Client: The target is the Toprim domain of recombination protein RecR from Chlamydia abortus: SILCIVATPKDIFSLERSQIFQGHYYVLGALLSPITGRHIDAERMHLLKQRIEFLKPKEIILALDATLEGDATALFLKQELSHSSASVSRLALGLP

The starting minibinder is: SNKTLEEIVVELVVKSVKKISEDPKLGKKDAEKVLDEFIKELGYKLSAKEKAMTLRIVKKMLVN

This is the structural model for those sequences.
């Protein structure tokens, strides 16, 4: 089973048109921003980790745009989820 | 207003998932019924293919 993490519901629409995978989606809502200092607070991380524990996916895909914010978020999530038994990989979105 | 297909699908998905997630008596089995209710309420016209895609997204965002 696969859990695909995206920034916004709009990203899911793009992914479903390509029919890349079968699995579940999780919407982060907000990304890390090195420029503004925005971070993913502990409550949001806890909820994500609870979803992962419930679903027990074998693979987690970070389907985040290849932007400064997307890259920063992907790095952070790879570190935060490093203790999970699921493999964590990146799918870069949003390129022209 | 003139909305794109993407905007329509996102709105339907967000509303449907929210309603199902907030009501403990609802689950994935109710996804199509809930989606149909919002389509009618909001006055959107979707092809069978477009509705099928929207329903797939709703179900993939739900856990039960």
């Amino acid at each position: 089973s696969i859990l695909c993490i995206v920034a916004t519901p709009k990203d899911i629409f793009s992914l479903e048109r390509s029919q890349i995978f079968q699995g579940h989606y999780y919407v982060l809502g907000a990304l890390l921003s090195p420029i503004t200092g925005r971070h993913i607070d502990a409550e949001r991380m806890h909820l994500l980790k609870q979803r992962i524990e419930f679903l027990k996916p074998k693979e987690i895909i970070l389907a985040l745009d290849a932007t400064l914010e997307g890259d920063a978020t992907a790095l952070f999530l790879k570190q935060e989820l490093s203790h999970s038994s699921a493999s964590v990989s990146r799918l870069a979105l949003g390129l022209p | 207003s003139n909305k794109t297909l993407e905007e329509i699908v996102v709105e339907l998905v967000v509303k449907s998932v929210k309603k199902i997630s907030e009501d403990p008596k609802l689950g994935k089995k109710d996804a199509e019924k809930v989606l149909d209710e919002f389509i009618k309420e909001l006055g959107y016209k979707l092809s069978a293919k477009e509705k099928a895609m929207t329903l797939r997204i709703v179900k993939k965002m739900l856990v039960n």

Consultant: All structures and binding effects here are computed predictions, not measurements.

Client: Is a binder with phenylalanine in place of Leu5 and proline in place of Val63 an upgrade or a downgrade?

Consultant: A predicted downgrade. Leu5 rests on target Phe13, and Val63 on target Arg51 and Phe54. The variant has no reliable placement, so neither substitution can be singled out.

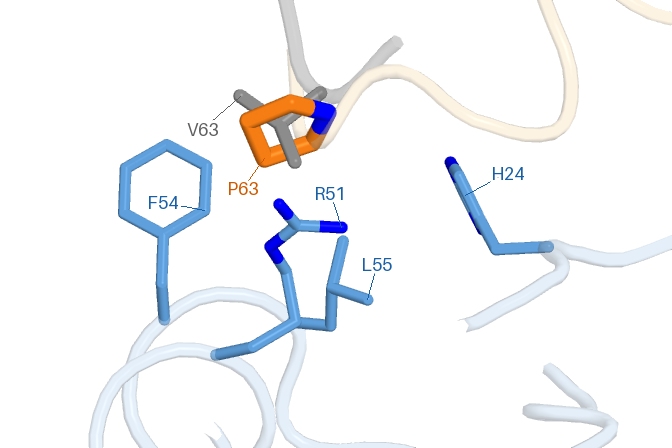
Proline (orange) in place of Val63 (gray), with target His24, Arg51, Phe54 and Leu55 (blue). Each close-up shows one of several predicted models, with close polar atoms joined by dashes; the discussion ignores those that don't recur across predictions.

Client: With methionine in place of Leu5, phenylalanine in place of Met53 and leucine in place of Met61, is predicted binding stronger?

Consultant: No, it appears weaker. Leu5 and Met53 meet target Phe13, and Met61 meets target Ile12. All three stay hydrophobic, yet the docking becomes uncertain.

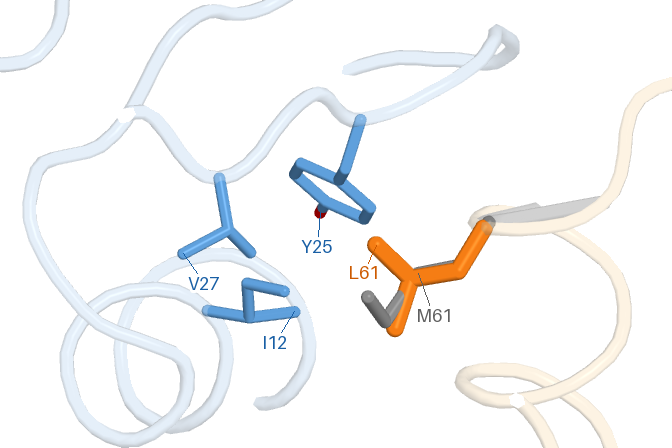
Leucine in place of Met61, with target Ile12, Tyr25 and Val27.

Client: What's the binding outcome of lysine in place of Glu41 and isoleucine in place of Val63?

Consultant: No meaningful predicted shift, so the parent sequence stays. Position 41 makes no lasting contact. Isoleucine keeps target Arg51 but loses Phe54, and binder Glu6 leaves target Lys10.

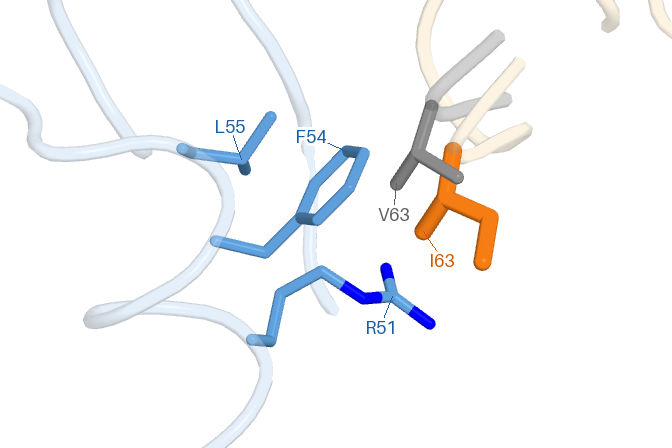
Isoleucine in place of Val63, with target Arg51, Phe54 and Leu55.

Client: Judge methionine in place of Leu5 with phenylalanine in place of Met53: does binding drop?

Consultant: No, it climbs slightly in the model, and both carry forward. Met5 only grazes target Phe13, but Phe53 reaches target Glu16 and Arg17 as well as Phe13, perhaps because its ring covers more surface. Round two differs only by Leu61, implicating leucine in that loss.

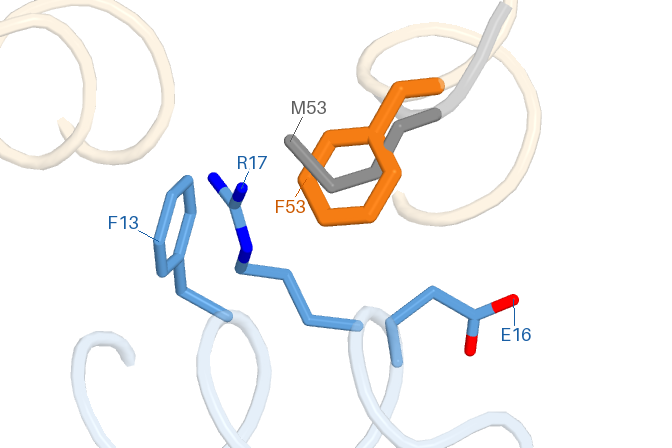
Phenylalanine in place of Met53, with target Phe13, Glu16 and Arg17.

Client: Are glutamate in place of Val14, lysine in place of Glu41 and proline in place of Val63 tolerated?

Consultant: No, predicted affinity is lost, and the pose is unreliable. Charge may suit target Pro9 less than Val14 does, or proline may distort the tail lying against target Arg51, Phe54 and Leu55.

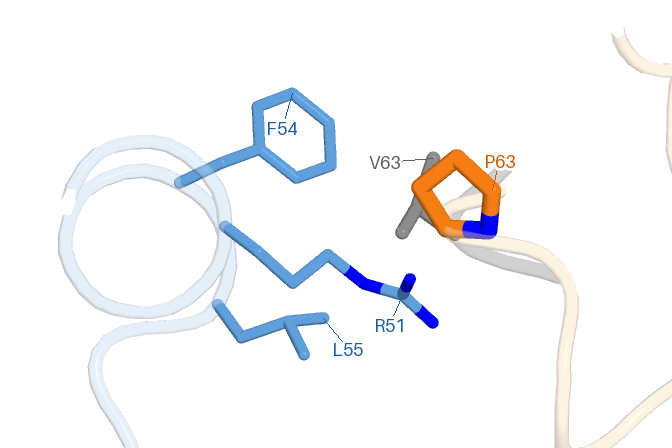
Proline in place of Val63, with target Arg51, Phe54 and Leu55.

Client: With isoleucine in place of Val17 and glutamate in place of Asp30, is binding tighter than the parent sequence's?

Consultant: Yes, slightly tighter as modelled, and both are kept. Neither position steadily touches the target before or after, so contacts don't explain it.

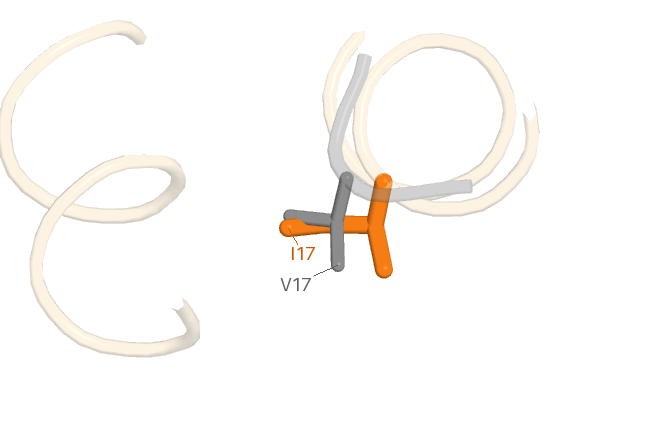
Isoleucine in place of Val17, with no target residue nearby.

Client: Glutamine in place of both Lys28 and Lys60: upgrade or downgrade?

Consultant: A large predicted downgrade, with no dependable pose. Lys28 merely brushes target His24. Lys60 forms a salt bridge with target Glu16 and hydrogen bonds to the backbone of target Phe21 and Tyr25, so losing its charge is the likelier cause.

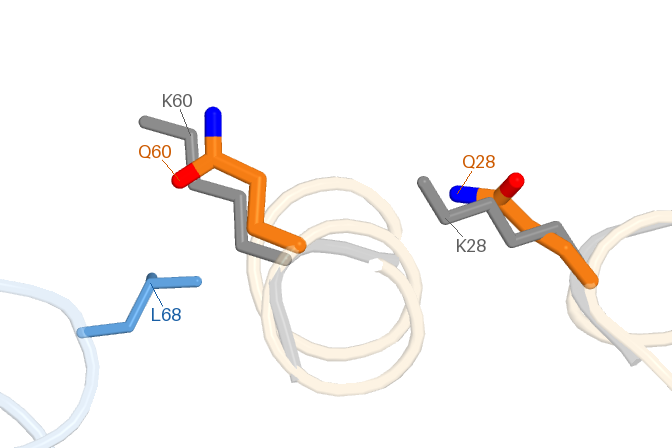
Glutamine in place of Lys28 and Lys60, with target Leu68 and the old binder overlaid on the new pose.

Client: Do valine in place of Glu6 and tyrosine in place of Ile57 strengthen predicted binding?

Consultant: No, it appears far weaker, and the placement is uncertain. Glu6 lies against target Lys10 and Phe13, and Ile57 against target Ile12 and Glu16, where tyrosine may be too bulky.

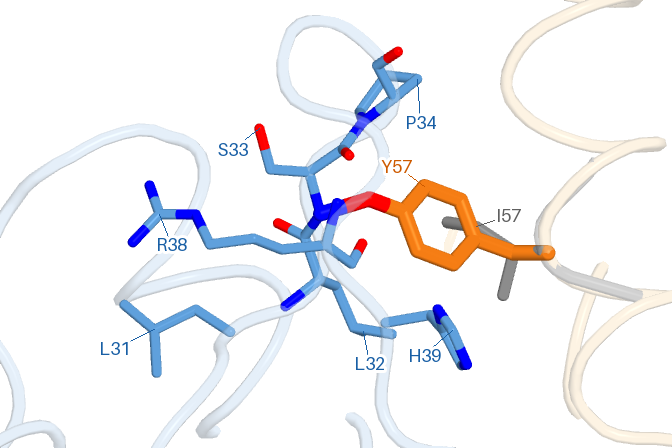
Tyrosine in place of Ile57, with target Leu31, Leu32, Ser33, Pro34, Arg38 and His39, old binder overlaid on the new pose.

Client: What's the outcome of aspartate in place of Glu30, leucine in place of Met61 and proline in place of Val63?

Consultant: A large reduction in expected binding. Met61 sits on target Ile12 and Val27, and Val63 on the target's Arg51 helix. All three Pro63 variants lack a trustworthy pose, casting suspicion on proline's rigid backbone without isolating it.

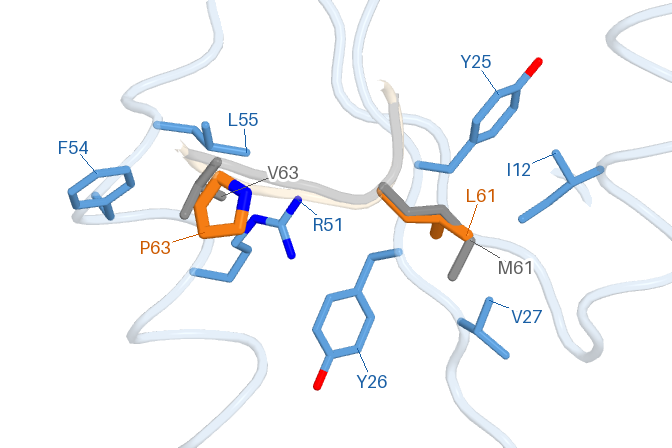
Leucine and proline in place of Met61 and Val63, with target Ile12, Tyr25, Tyr26, Val27, Arg51, Phe54 and Leu55.

Client: Judge alanine in place of Lys28, lysine in place of Glu41 and leucine in place of Met61: does binding drop?

Consultant: No, predicted binding climbs slightly, and all three stay. Ala28 gives up a faint touch on target His24, and Lys41 has no steady partner. Leu61 keeps target Ile12 and trades Val27 for Tyr25, so leucine's effect seems to depend on the surrounding sequence.

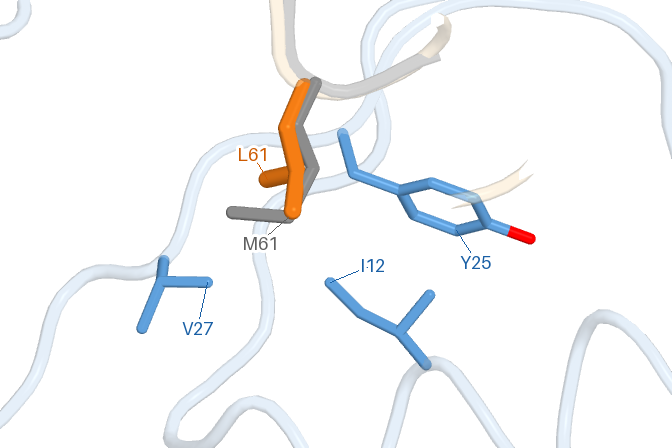
Leucine in place of Met61, with target Ile12, Tyr25 and Val27.

Client: Are phenylalanine in place of Lys15 and lysine in place of Ala28 tolerated?

Consultant: Yes, and computed affinity even improves greatly, so both join the parent sequence. Lys28 now leans on target His24, while position 15 still makes no stable contact. Binder Glu6 gains a salt bridge to target Lys10, and binder Val13 meets target Pro9 and Ile12. Binder Val14, Leu61 and Val63 release target Pro9, Ile12 and Arg51, respectively. The gain may come from this wider resettling.

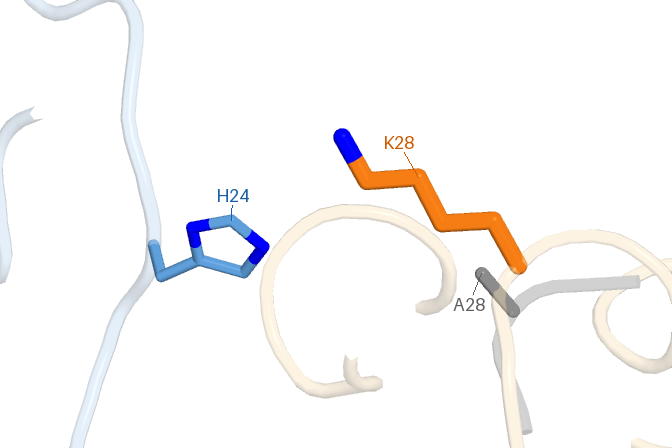
Lysine in place of Ala28, with target His24 and the old binder overlaid on the new pose.

Client: With tyrosine in place of Glu6 and glutamate in place of Val10, is binding tighter than the parent sequence's?

Consultant: No, far less tight in the model, despite new contacts at binder Val63. Tyrosine still touches target Lys10 and Phe13 but cannot form the salt bridge. Val10 covers target Pro9 and Lys10, whereas glutamate hardly reaches Pro9, probably a poor partner for charge. Binder Pro24 also loses its hydrogen bond to target Arg51.

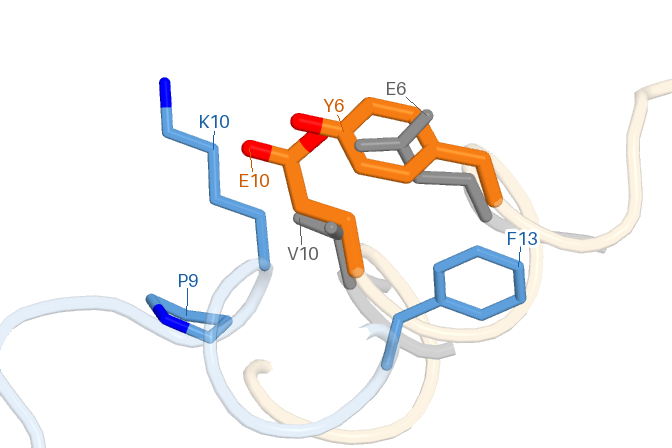
Tyrosine and glutamate in place of Glu6 and Val10, with target Pro9, Lys10 and Phe13.

Client: Leucine in place of Met5 and serine in place of Val63: upgrade or downgrade?

Consultant: Neither; a predicted sideways move, not kept. Leucine meets target Phe13 more fully, position 63 moves from target Leu55 to Phe54, and binder Lys28 leaves target His24.

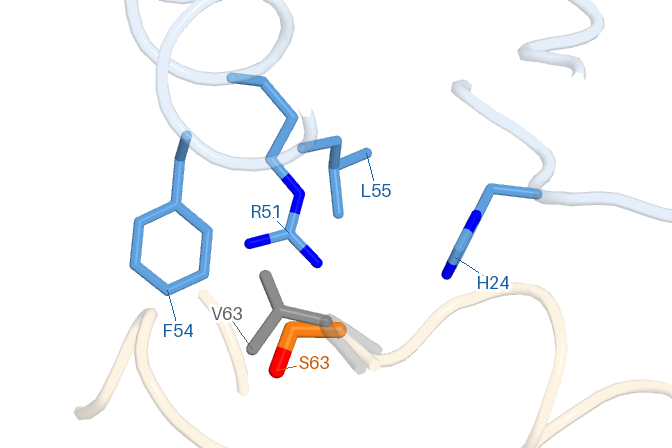
Serine in place of Val63, with target His24, Arg51, Phe54 and Leu55.

Client: Do leucine in place of Met5 and valine in place of Ile20 strengthen predicted binding?

Consultant: No, it appears comparable, and neither is kept. The same Phe13 gain and His24 loss recur on the target, while either residue at 20 just skims target Arg51.

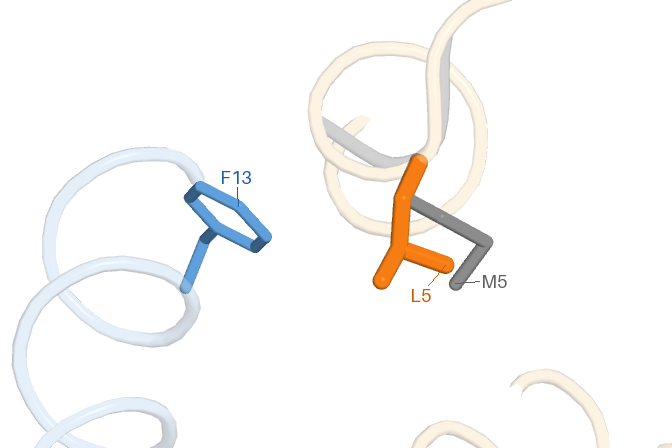
Leucine in place of Met5, with target Phe13.

Client: What's the outcome of methionine in place of Pro24 and aspartate in place of Leu61?

Consultant: A large predicted reduction, with no credible pose. Both original backbones hydrogen bond to target Arg51, while Pro24 meets target Phe54 and Leu61 meets target Tyr25. Methionine may loosen the loop, and aspartate may bury a charge.

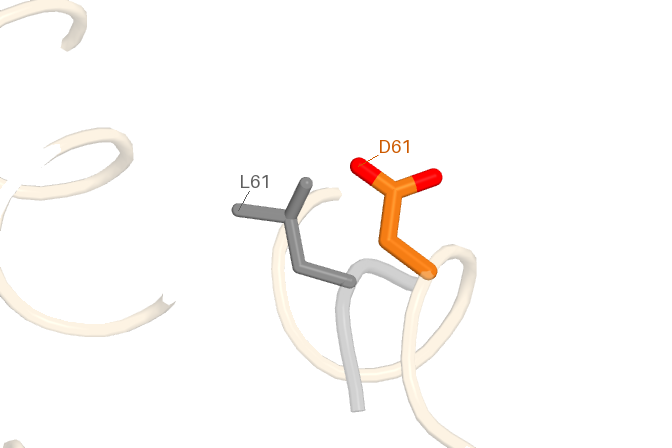
Aspartate in place of Leu61, old binder overlaid on the new pose, with no target residue nearby.

Client: Judge lysine in place of Phe53 with leucine in place of Lys60: does binding drop?

Consultant: Yes, predicted binding drops steeply, and the docking is unreliable. Leucine cannot replace Lys60's salt bridge to target Glu16, and Lys53 swaps a ring for a charge that target Arg17 may repel.

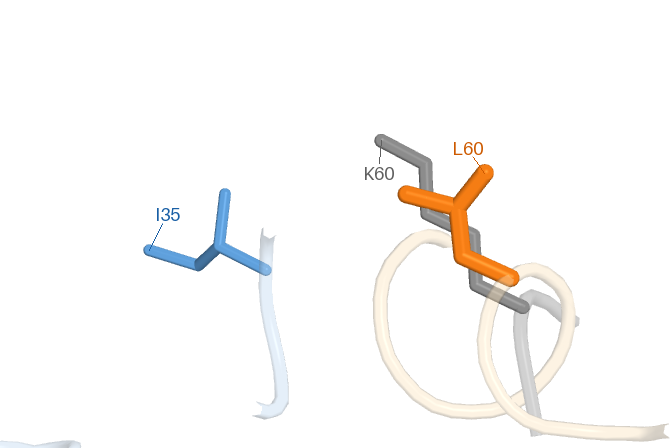
Leucine in place of Lys60, with target Ile35 and the old binder overlaid on the new pose.

Client: Are asparagine in place of Asp23 and lysine in place of Ala52 tolerated?

Consultant: Yes, with expected affinity about unchanged, so the parent sequence stands. Neither position steadily engages the target either way. Binder Lys28 again leaves target His24, suggesting that contact is dispensable.

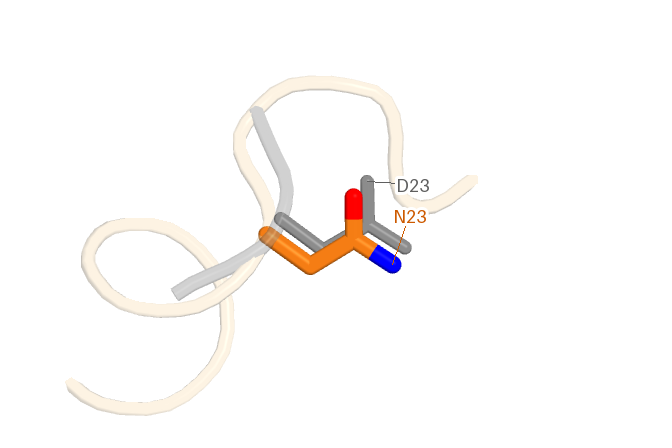
Asparagine in place of Asp23, with no target residue nearby.

Client: Which design is best overall?

Consultant: Round eleven's, predicted to bind far better than the start. It carries Met5, Phe15, Ile17, Glu30, Lys41, Phe53 and Leu61: SNKTMEEIVVELVVFSIKKISEDPKLGKKEAEKVLDEFIKKLGYKLSAKEKAFTLRIVKKLLVN

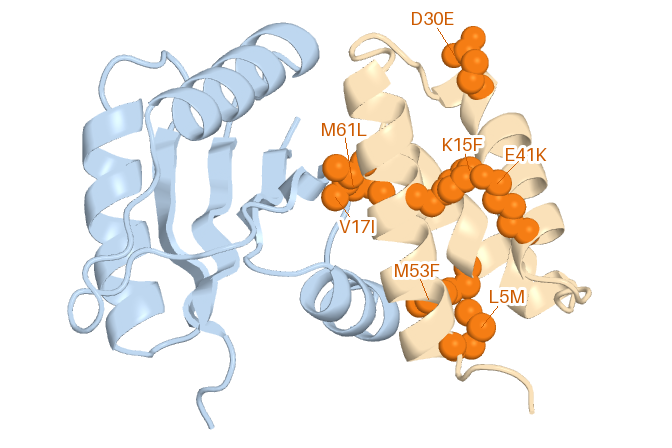
The final complex, target pale blue and binder pale orange, with side chains differing from the start as orange spheres.

Client: What does this target want from a binder?

Consultant: The predictions favor hydrophobic cover for target Pro9, Ile12 and Phe13, from binder valines 9, 10 and 13, Ile57 and Phe53. They favor complementary charges beside it: binder Glu6 for target Lys10, and binder Arg56 and Lys60 for target Glu16. Binder Pro24 and Leu61 offer nonpolar surfaces to target Phe54 and Tyr25, and backbone bonds to Arg51. Binder position 5 accepts leucine or methionine, and 63 valine, isoleucine or serine.

They disfavor variants that replace Glu6 or Lys60, put charge at 10, 14, 53 or 61, or carry Tyr57 or Pro63, though each of these comes alongside other substitutions, so individual blame remains an inference.